# Nanobody changes against a Lactobacillus DDE-type integrase

The target is a Lactobacillus protein annotated as a DDE-type integrase/transposase/recombinase, and the sequence used may be a single domain of it. The binder is a 113-residue nanobody.

Target sequence: VGKVADNLLQQHFDEERPYHVLHTDITEYALTNGKKVYISPVADEASLEIPACTASYSPDMELVLGMLDELETKLPAYSHPVIHSDQGSQYQSPTYQARLKEMELVQSMS

Starting nanobody: QVQLQESGGGLVQPGGSLRLSCAASGTTNPFILMGWYRQAPGKERELVASIISGLETDYAESVEGRFTISRDNVKNTLYLQMNSLKPEDTAMYYCRDIFFGSWGQGTQVTVSS

This is the structural model for those sequences.
């Protein structure tokens, strides 16, 4: 069982400052041919931009870690946003949480 | 708001080719999950091809080997190259941003002898 982070947002979804609050989840899409695709976007709450997004046929750690690698290349200098997610197992992983700490991001979970 | 504009449809003989284009405007977000759909008279709209950022393209069985979906991220444009066209390919073709749920207005493709 992974570690659940505090909910730092407490249902505040109206942040207007870019790159202060980010949201991420894993979204599942079923194609008409029966395949499922898993998409891990991260969105900036203020601008609704999606600075990073990865996709895979498997909802594994590489999906979310790859998204963080892309995000790292896009974050403004000296930015330390909160990144908010649900309590999915990928986000509770010590590997994910260590990567966030390396990036100086602050984790929040609902 | 994303706006999608298709072009490139027309009348073509069997065995011919057409290239459809879908220009996106009103967004700076990259294409994440895009597709081409078609609707023949009296039939339901069906997915023809899809392209997903970072993954291989996917096709309906009826068009595999004949159609190629592609994109140009600089021009913010989605393409459908249609080769070896058959009368059963006659339909209104729609571009869709599947991730955000937006539809284009459609472009007609008619394949007739």
């Amino acid at each position: 069982v992974g570690k659940v982070a505090d909910n730092l947002l407490q249902q505040h979804f109206d942040e207007e400052r870019p790159y202060h609050v980010l949201h991420t989840d894993i979204t599942e899409y079923a194609l008409t041919n029966g395949k499922k695709v898993y998409i891990s976007p991260v969105a900036d709450e203020a601008s609704l931009e999606i600075p990073a997004c990865t996709a895979s046929y498997s909802p594994d750690m590489e999906l979310v870690l790859g998204m963080l690698d892309e995000l790292e290349t896009k974050l403004p200098a000296y930015s330390h946003p909160v990144i908010h997610s649900d309590q999915g197992s990928q986000y509770q992983s010590p590997t994910y949480q260590a990567r966030l700490k390396e990036m100086e991001l602050v984790q929040s979970m609902s | 708001q994303v706006q999608l504009q298709e072009s490139g449809g027309g009348l073509v003989q069997p065995g011919g080719s057409l290239r459809l284009s879908c220009a996106a405007s009103g967004t700076t977000n990259p294409f994440i999950l895009m597709g081409w759909y078609r609707q023949a008279p009296g039939k339901e709209r069906e997915l023809v091809a899809s392209i997903i950022s970072g993954l291989e393209t996917d096709y309906a069985e009826s068009v595999e080997g004949r159609f190629t979906i592609s994109r140009d991220n600089v021009k913010n444009t989605l393409y459908l190259q249609m080769n070896s066209l058959k009368p059963e390919d006659t339909a209104m073709y729609y571009c869709r941003d599947i991730f955000f749920g937006s539809w284009g207005q459609g472009t007609q493709v008619t394949v007739s002898s």

Residues are numbered sequentially along each chain, not by an antibody scheme. The target site is mostly strand, with nonpolar side chains such as Tyr29, Leu31, Val37, Ile39 and Cys53 alongside polar Thr32 and Lys35. Loops contribute Asn33, Ser47 to Ile50, and Tyr57.

All structures and outcomes here are computed predictions, with no experiment to confirm them. Each mutant is compared with the parent sequence, the best design up to that point. Changes always refer to the binder.

## p.Ser53Ala

Taken alone, the p.Ser53Ala mutant is predicted to bind about as tightly as the parent sequence. Serine and alanine at this CDR2 position both only graze target Ala55, so the hydroxyl seems to contribute little. The change is not kept.

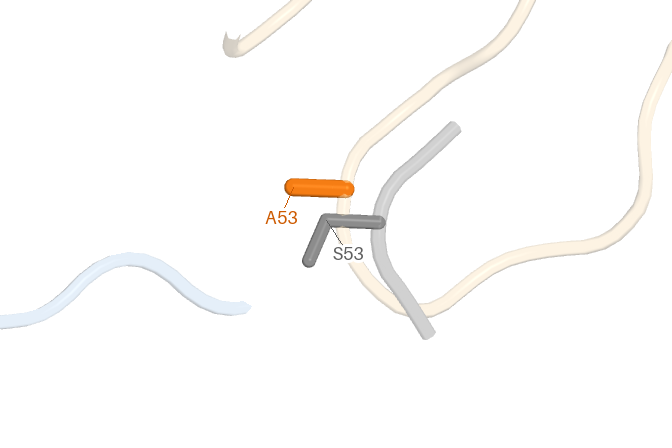
The p.Ser53Ala change, with no target residue near enough to draw; in close-ups the old side chain is gray, the new one orange and target residues blue. Throughout, dashed lines are the polar contacts of just the one model drawn; the description keeps to bonds found in a majority of the models.

## p.Thr28Ile

Were the binder to take on p.Thr28Ile, the expected result would be improved binding. In CDR1, threonine only brushes target Glu49, whereas isoleucine packs against both Leu48 and Glu49. Its larger nonpolar surface probably covers this target loop better. The change is carried forward.

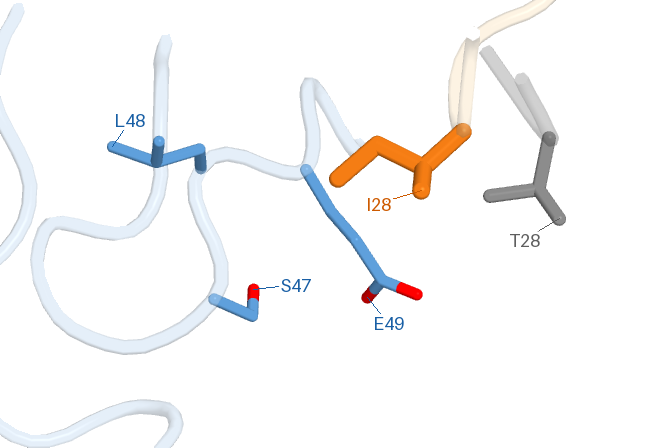
The p.Thr28Ile change beside target Ser47, Leu48 and Glu49.

## p.Ser53Ile

According to the structural model, p.Ser53Ile increases binding. Isoleucine lightly touches target Cys53 as well as Ala55, while binder Phe99 loses its packing against target Tyr29. Extra nonpolar bulk may supply what alanine could not, though such faint contacts do not fully explain the gain. The change is kept.

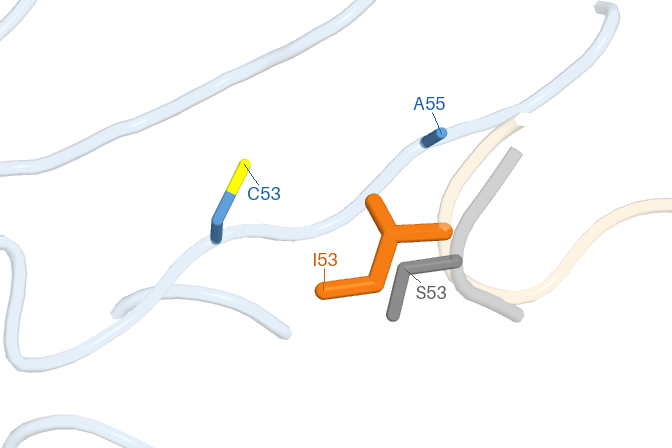
The p.Ser53Ile change with target Cys53 and Ala55.

## p.Ile53Leu + p.Asp58Ser + p.Phe99Tyr

The predicted effect of p.Ile53Leu + p.Asp58Ser + p.Phe99Tyr is to weaken binding. Leu53 settles against target Cys53. In CDR2, Asp58 packs on target Leu31 and Thr32 and hydrogen-bonds to Thr32; serine replaces all this with a bond to Asn33. In CDR3, Tyr99 keeps target Ile39, loses Pro41, and gains packing and a backbone hydrogen bond with Tyr29. The lost Thr32 bonds are a plausible cost, but no change is isolated. The parent sequence stays.

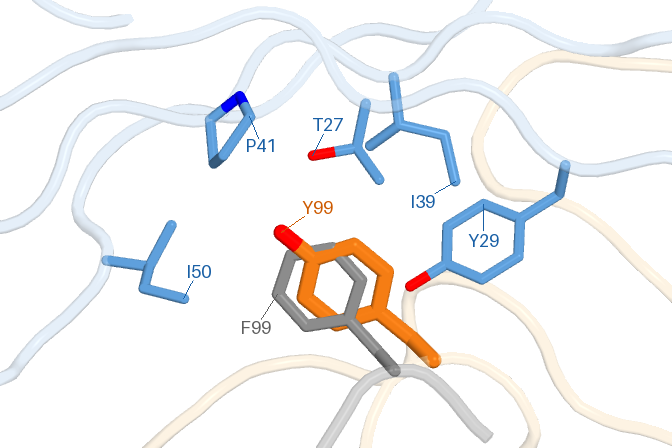
The p.Phe99Tyr change among target Thr27, Tyr29, Ile39, Pro41 and Ile50.

## p.Ile52Val + p.Asp58Trp + p.Phe100Ile

The p.Ile52Val + p.Asp58Trp + p.Phe100Ile mutant may well bind less tightly than the parent sequence, the model suggests. Shortening Ile52 in CDR2 reduces packing on target Tyr29 and Val37 to glancing contacts. Trp58 rests on target Thr32 without aspartate's hydrogen bonds, and Ile100 in CDR3 loses phenylalanine's light touch on target Ile50. Binder Phe99 regains target Tyr29, apparently without making up the difference. None is kept.

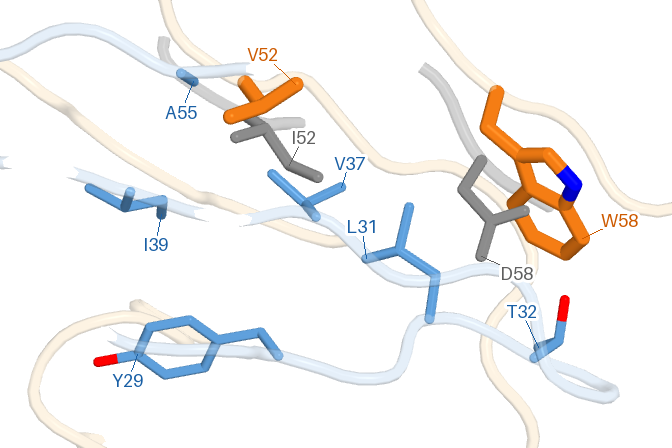
The p.Ile52Val and p.Asp58Trp changes near target Tyr29, Leu31, Thr32 and Val37.

## p.Phe99Ile

With p.Phe99Ile, the expected result is a large loss of binding. Phenylalanine lies against target Ile39 and Pro41, while isoleucine scarcely reaches Ile39. Both side chains are hydrophobic, so the ring's reach and flat shape probably matter here. Phe99 stays.

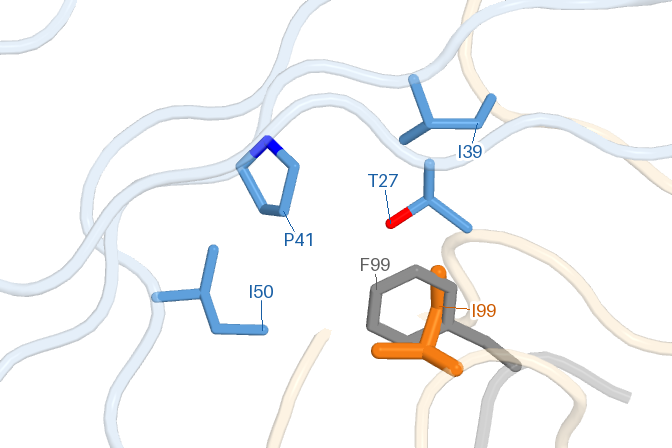
The p.Phe99Ile change with target Thr27, Ile39, Pro41 and Ile50.

## p.Ile32Pro

In the structural model, p.Ile32Pro sharply decreases binding. Proline packs on target Ile50 and Cys53 just as isoleucine does, but the rest of CDR1 changes its hold. Binder Pro30 gains target Ile50, while Ile28 loses target Glu49 and Asn29 loses its hydrogen bond to the target Leu48 backbone. Proline restricts the backbone and lacks an amide hydrogen, so it may distort the loop. Ile32 stays.

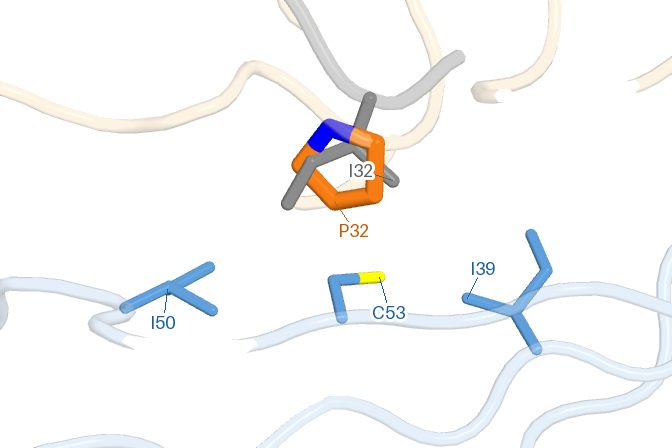
The p.Ile32Pro change with target Ile39, Ile50 and Cys53.

## p.Ile28Leu + p.Leu55Met + p.Tyr59Ser

What p.Ile28Leu + p.Leu55Met + p.Tyr59Ser is predicted to do is strengthen binding. Leu28 covers target Leu48 and Glu49, where isoleucine in the current parent sequence holds only Glu49. In CDR2, Met55 keeps leucine's contacts with target Val37, Ala55, Ser56 and Tyr57. The backbone of Ser59 hydrogen-bonds to target Asn33 in addition to Thr32.

Elsewhere, binder Leu47 and Ile52 gain target Leu31 and Phe99 regains target Tyr29, although Ile52 leaves target Val37 and Asn29 loses its bond to target Leu48. The binder may sit more snugly along the strand, but no single change can be credited. All are carried forward.

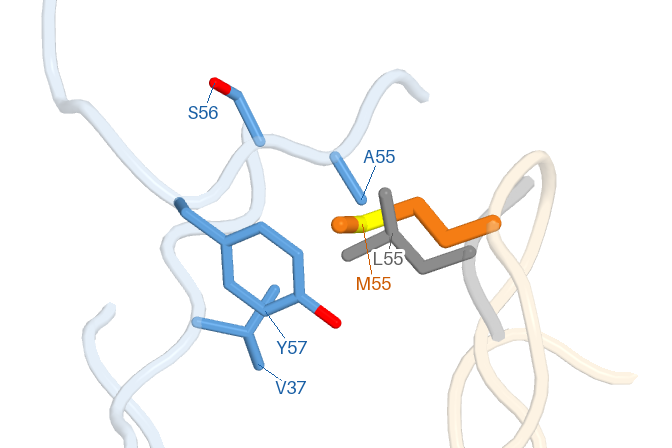
The p.Leu55Met change with target Val37, Ala55, Ser56 and Tyr57.

## p.Asn29Tyr + p.Ile53Trp + p.Phe100Leu

The p.Asn29Tyr + p.Ile53Trp + p.Phe100Leu mutant is predicted to bind far less tightly than the parent sequence. The binder's new tyrosine packs on target Leu48 and Ile50 but lacks asparagine's hydrogen bond to the Ile50 backbone. Trp53 keeps target Cys53, and Leu100 loses target Ile50. The pose shifts, perhaps to accommodate the larger rings, and binder Leu47 and Ile52 leave target Leu31. The parent sequence stays.

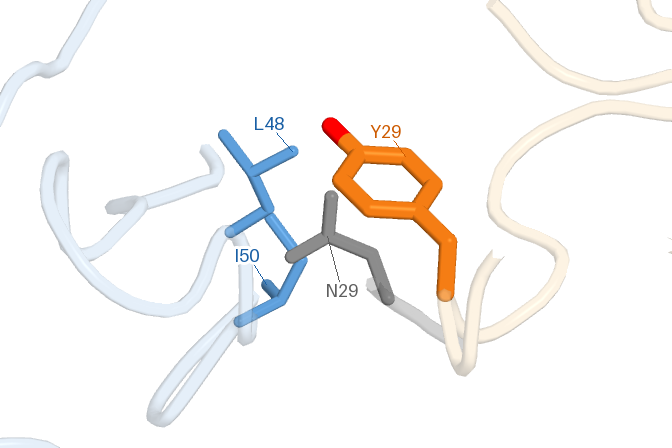
The p.Asn29Tyr change with target Leu48 and Ile50, the old binder laid onto the new pose.

## p.Ile98Trp

Were the binder to adopt p.Ile98Trp, the modelled result would be a loss of binding. This CDR3 residue keeps target Tyr29 and now reaches Leu31. However, binder Leu47 and Ile52 lose that same leucine, and Ile32 loses target Ile50. The indole seems to gain its contact by displacing others. Ile98 stays.

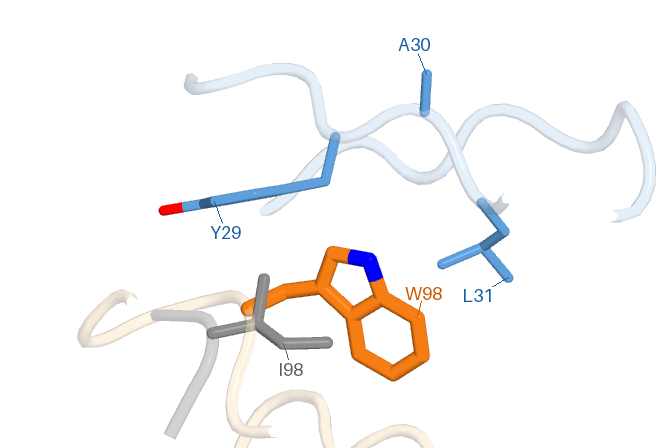
The p.Ile98Trp change with target Tyr29, Ala30 and Leu31.

## p.Phe99Leu

According to the model, p.Phe99Leu decreases binding. Phenylalanine now spans target Tyr29, Ile39, Pro41 and Ile50, whereas leucine packs only on Thr27. New hydrogen bonds form elsewhere, but framework Leu47 loses target Leu31 and Thr32. As with isoleucine, an aliphatic side chain appears unable to replace the ring. The change is dropped.

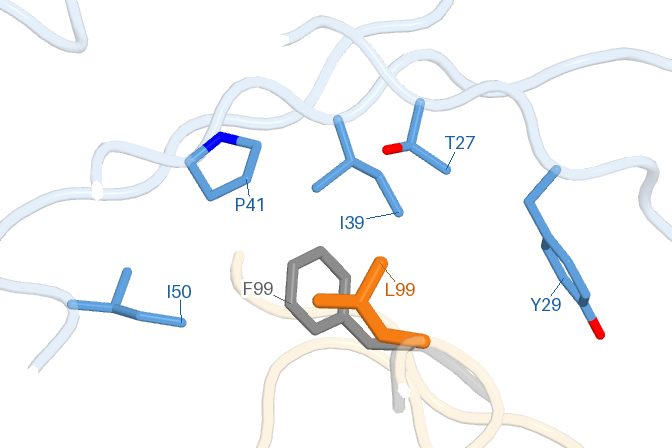
The p.Phe99Leu change among target Thr27, Tyr29, Ile39, Pro41 and Ile50.

## p.Leu28Ala + p.Asn29Phe + p.Met55Leu

The computed effect of p.Leu28Ala + p.Asn29Phe + p.Met55Leu is to leave binding about as it is. Ala28 and Phe29 make no lasting target contact, giving up the packing along target Leu48 to Ile50 and the hydrogen bond to Ile50. Leu55 keeps target Ala55 through Tyr57 but loses Val37. The contacts do not explain why this costs so little, though the result suggests that this part of CDR1 is not essential. The parent sequence stays.

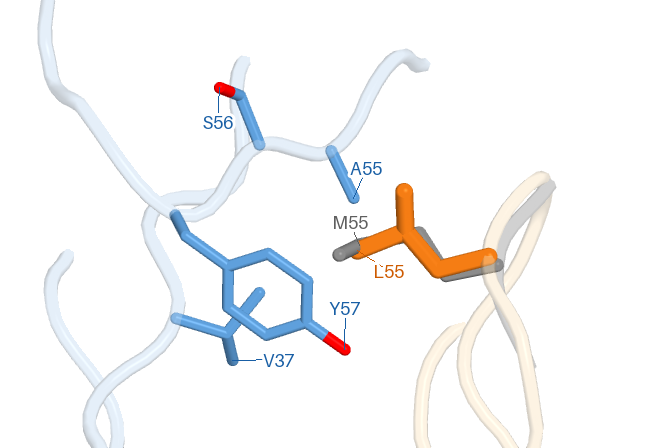
The p.Met55Leu change with target Val37, Ala55, Ser56 and Tyr57.

## p.Asp58Asn + p.Phe99Tyr + p.Phe100Met

The p.Asp58Asn + p.Phe99Tyr + p.Phe100Met mutant is expected to bind much less tightly than the parent sequence. Neutral Asn58 gives up aspartate's salt bridge with target Lys35 and its hold on Leu31 and Thr32, bonding to target Tyr57 instead. Tyr99 retains only target Ile39, and Met100 loses target Ile50. Polar and nonpolar contacts disappear together, so their shares of the loss cannot be separated. None is kept.

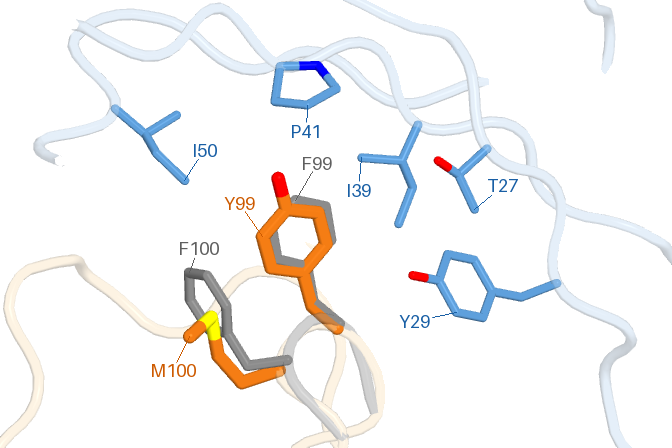
The p.Phe99Tyr and p.Phe100Met changes near target Tyr29, Ile39, Pro41 and Ile50.

## p.Leu28Ser + p.Ile32Phe + p.Ile98Val

With p.Leu28Ser + p.Ile32Phe + p.Ile98Val, the predicted result is a large loss of binding. Ser28 lets go of target Leu48 and Glu49. Phe32 keeps target Ile50 and Cys53 but loses Ile39, while Val98 still packs on target Tyr29. Since a mutant with Ala28 is tolerated, a poorly fitting ring at position 32 is a reasonable but unproven suspect. The parent sequence stays.

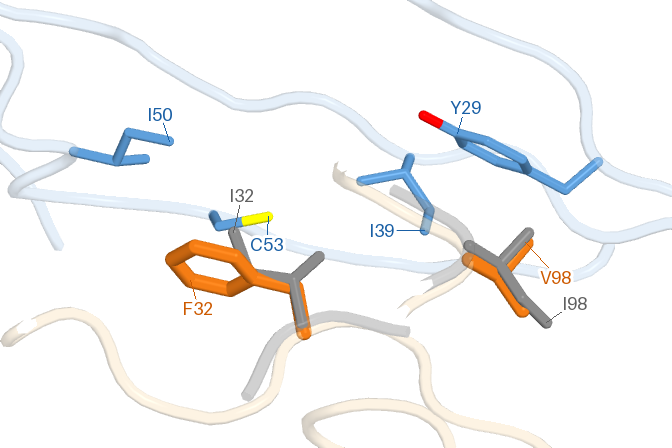
The p.Ile32Phe and p.Ile98Val changes with target Tyr29, Ile39, Ile50 and Cys53.

## p.Phe100His

In the structural model, p.Phe100His decreases binding. Phenylalanine packs against target Ile50, which histidine only skims. Binder Ile32 also loses target Ile39, and Ile52 moves from target Leu31 to Tyr29 and Val37. The smaller, more polar ring is probably a poorer partner for an isoleucine. Phe100 stays.

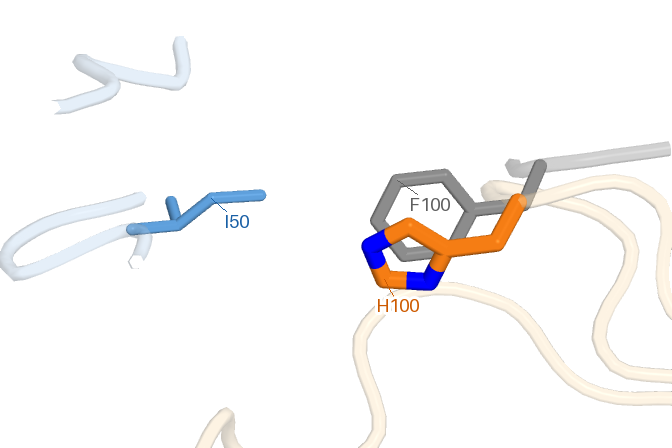
The p.Phe100His change beside target Ile50.

## p.Ile52Leu + p.Asp58Leu + p.Phe99Thr

What p.Ile52Leu + p.Asp58Leu + p.Phe99Thr is predicted to do is weaken binding greatly. The mutant cannot be placed reliably on the target, so its contacts are unknown. It alters the residue packed on target Leu31, removes the carboxylate that serves target Thr32 and Lys35, and replaces the ring lying on target Ile39 and Pro41. Losing these together may leave too little to fix the pose. None is kept.

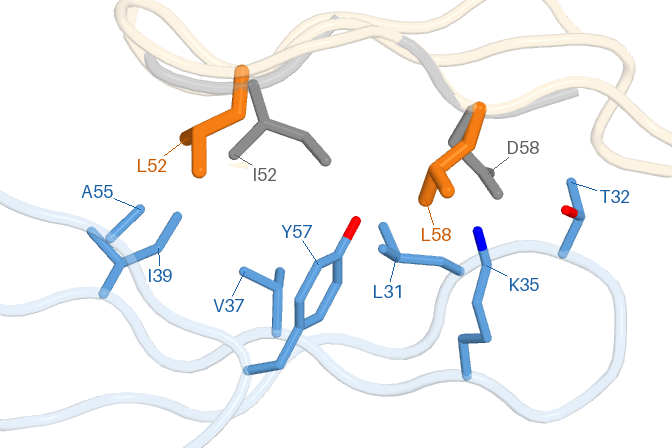
The p.Asp58Leu and p.Ile52Leu changes near target Leu31, Thr32, Lys35 and Val37, the mutant laid onto the earlier design's pose.

## p.Leu33Ile + p.Ser59Gln + p.Phe100Val

The p.Leu33Ile + p.Ser59Gln + p.Phe100Val mutant may well bind less tightly than the parent sequence, by prediction. Ile33 in CDR1 preserves leucine's packing on target Tyr29 and Ile39. Gln59 only brushes target Thr32, without the backbone hydrogen bonds to Thr32 and Asn33. Val100 falls short of target Ile50, and binder Phe99 loses target Ile39. The changes at 59 and 100 look the likelier causes. The parent sequence stays.

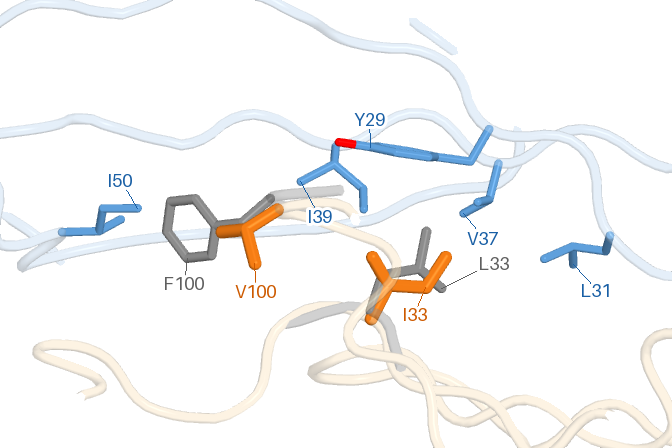
The p.Leu33Ile and p.Phe100Val changes near target Tyr29, Ile39 and Ile50.

## The resulting design and what the target favors

The best design differs from the start by p.Thr28Leu + p.Ser53Ile + p.Leu55Met + p.Tyr59Ser. It is predicted to bind far better than the starting nanobody, with a confidently modelled interface.

Final nanobody: QVQLQESGGGLVQPGGSLRLSCAASGTLNPFILMGWYRQAPGKERELVASIIIGMETDSAESVEGRFTISRDNVKNTLYLQMNSLKPEDTAMYYCRDIFFGSWGQGTQVTVSS

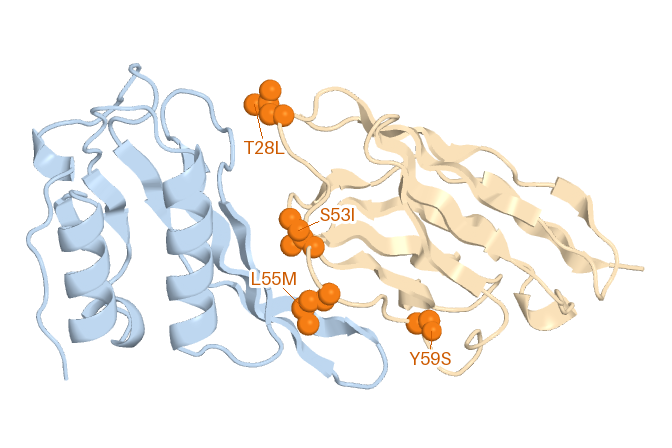
The whole final complex, target pale blue and binder pale orange, with side chains that differ from the start as orange spheres.

The predictions favor close nonpolar packing over target Tyr29, Ile39, Pro41 and Ile50. The clearest preferences are phenylalanine at binder position 99, where aliphatic replacements fare worse, and at 100, where histidine does. Around them sit the medium-sized aliphatic residues Ile32, Leu33 and Ile98. Isoleucine at 53, facing target Cys53, improves on serine. So does isoleucine on threonine at 28, where leucine also fits, although that contact appears dispensable in some combinations.

At target Thr32, Asn33 and Lys35, the predictions favor polar partners: Asp58 for hydrogen bonds and a salt bridge, and Ser59 for backbone bonds. Binder Leu47 and Ile52 cover neighboring target Leu31, and Met55 lies against target Val37 and Ala55 through Tyr57. Evidence for positions 52, 55, 58 and 59 comes only from combined changes, and Leu47 is never varied.

The predictions argue against proline at 32, tryptophan at 98 and giving up either CDR3 phenylalanine. Every mutant that replaces Asp58 also fares worse. A new contact is of doubtful value when it comes at the expense of those already in place.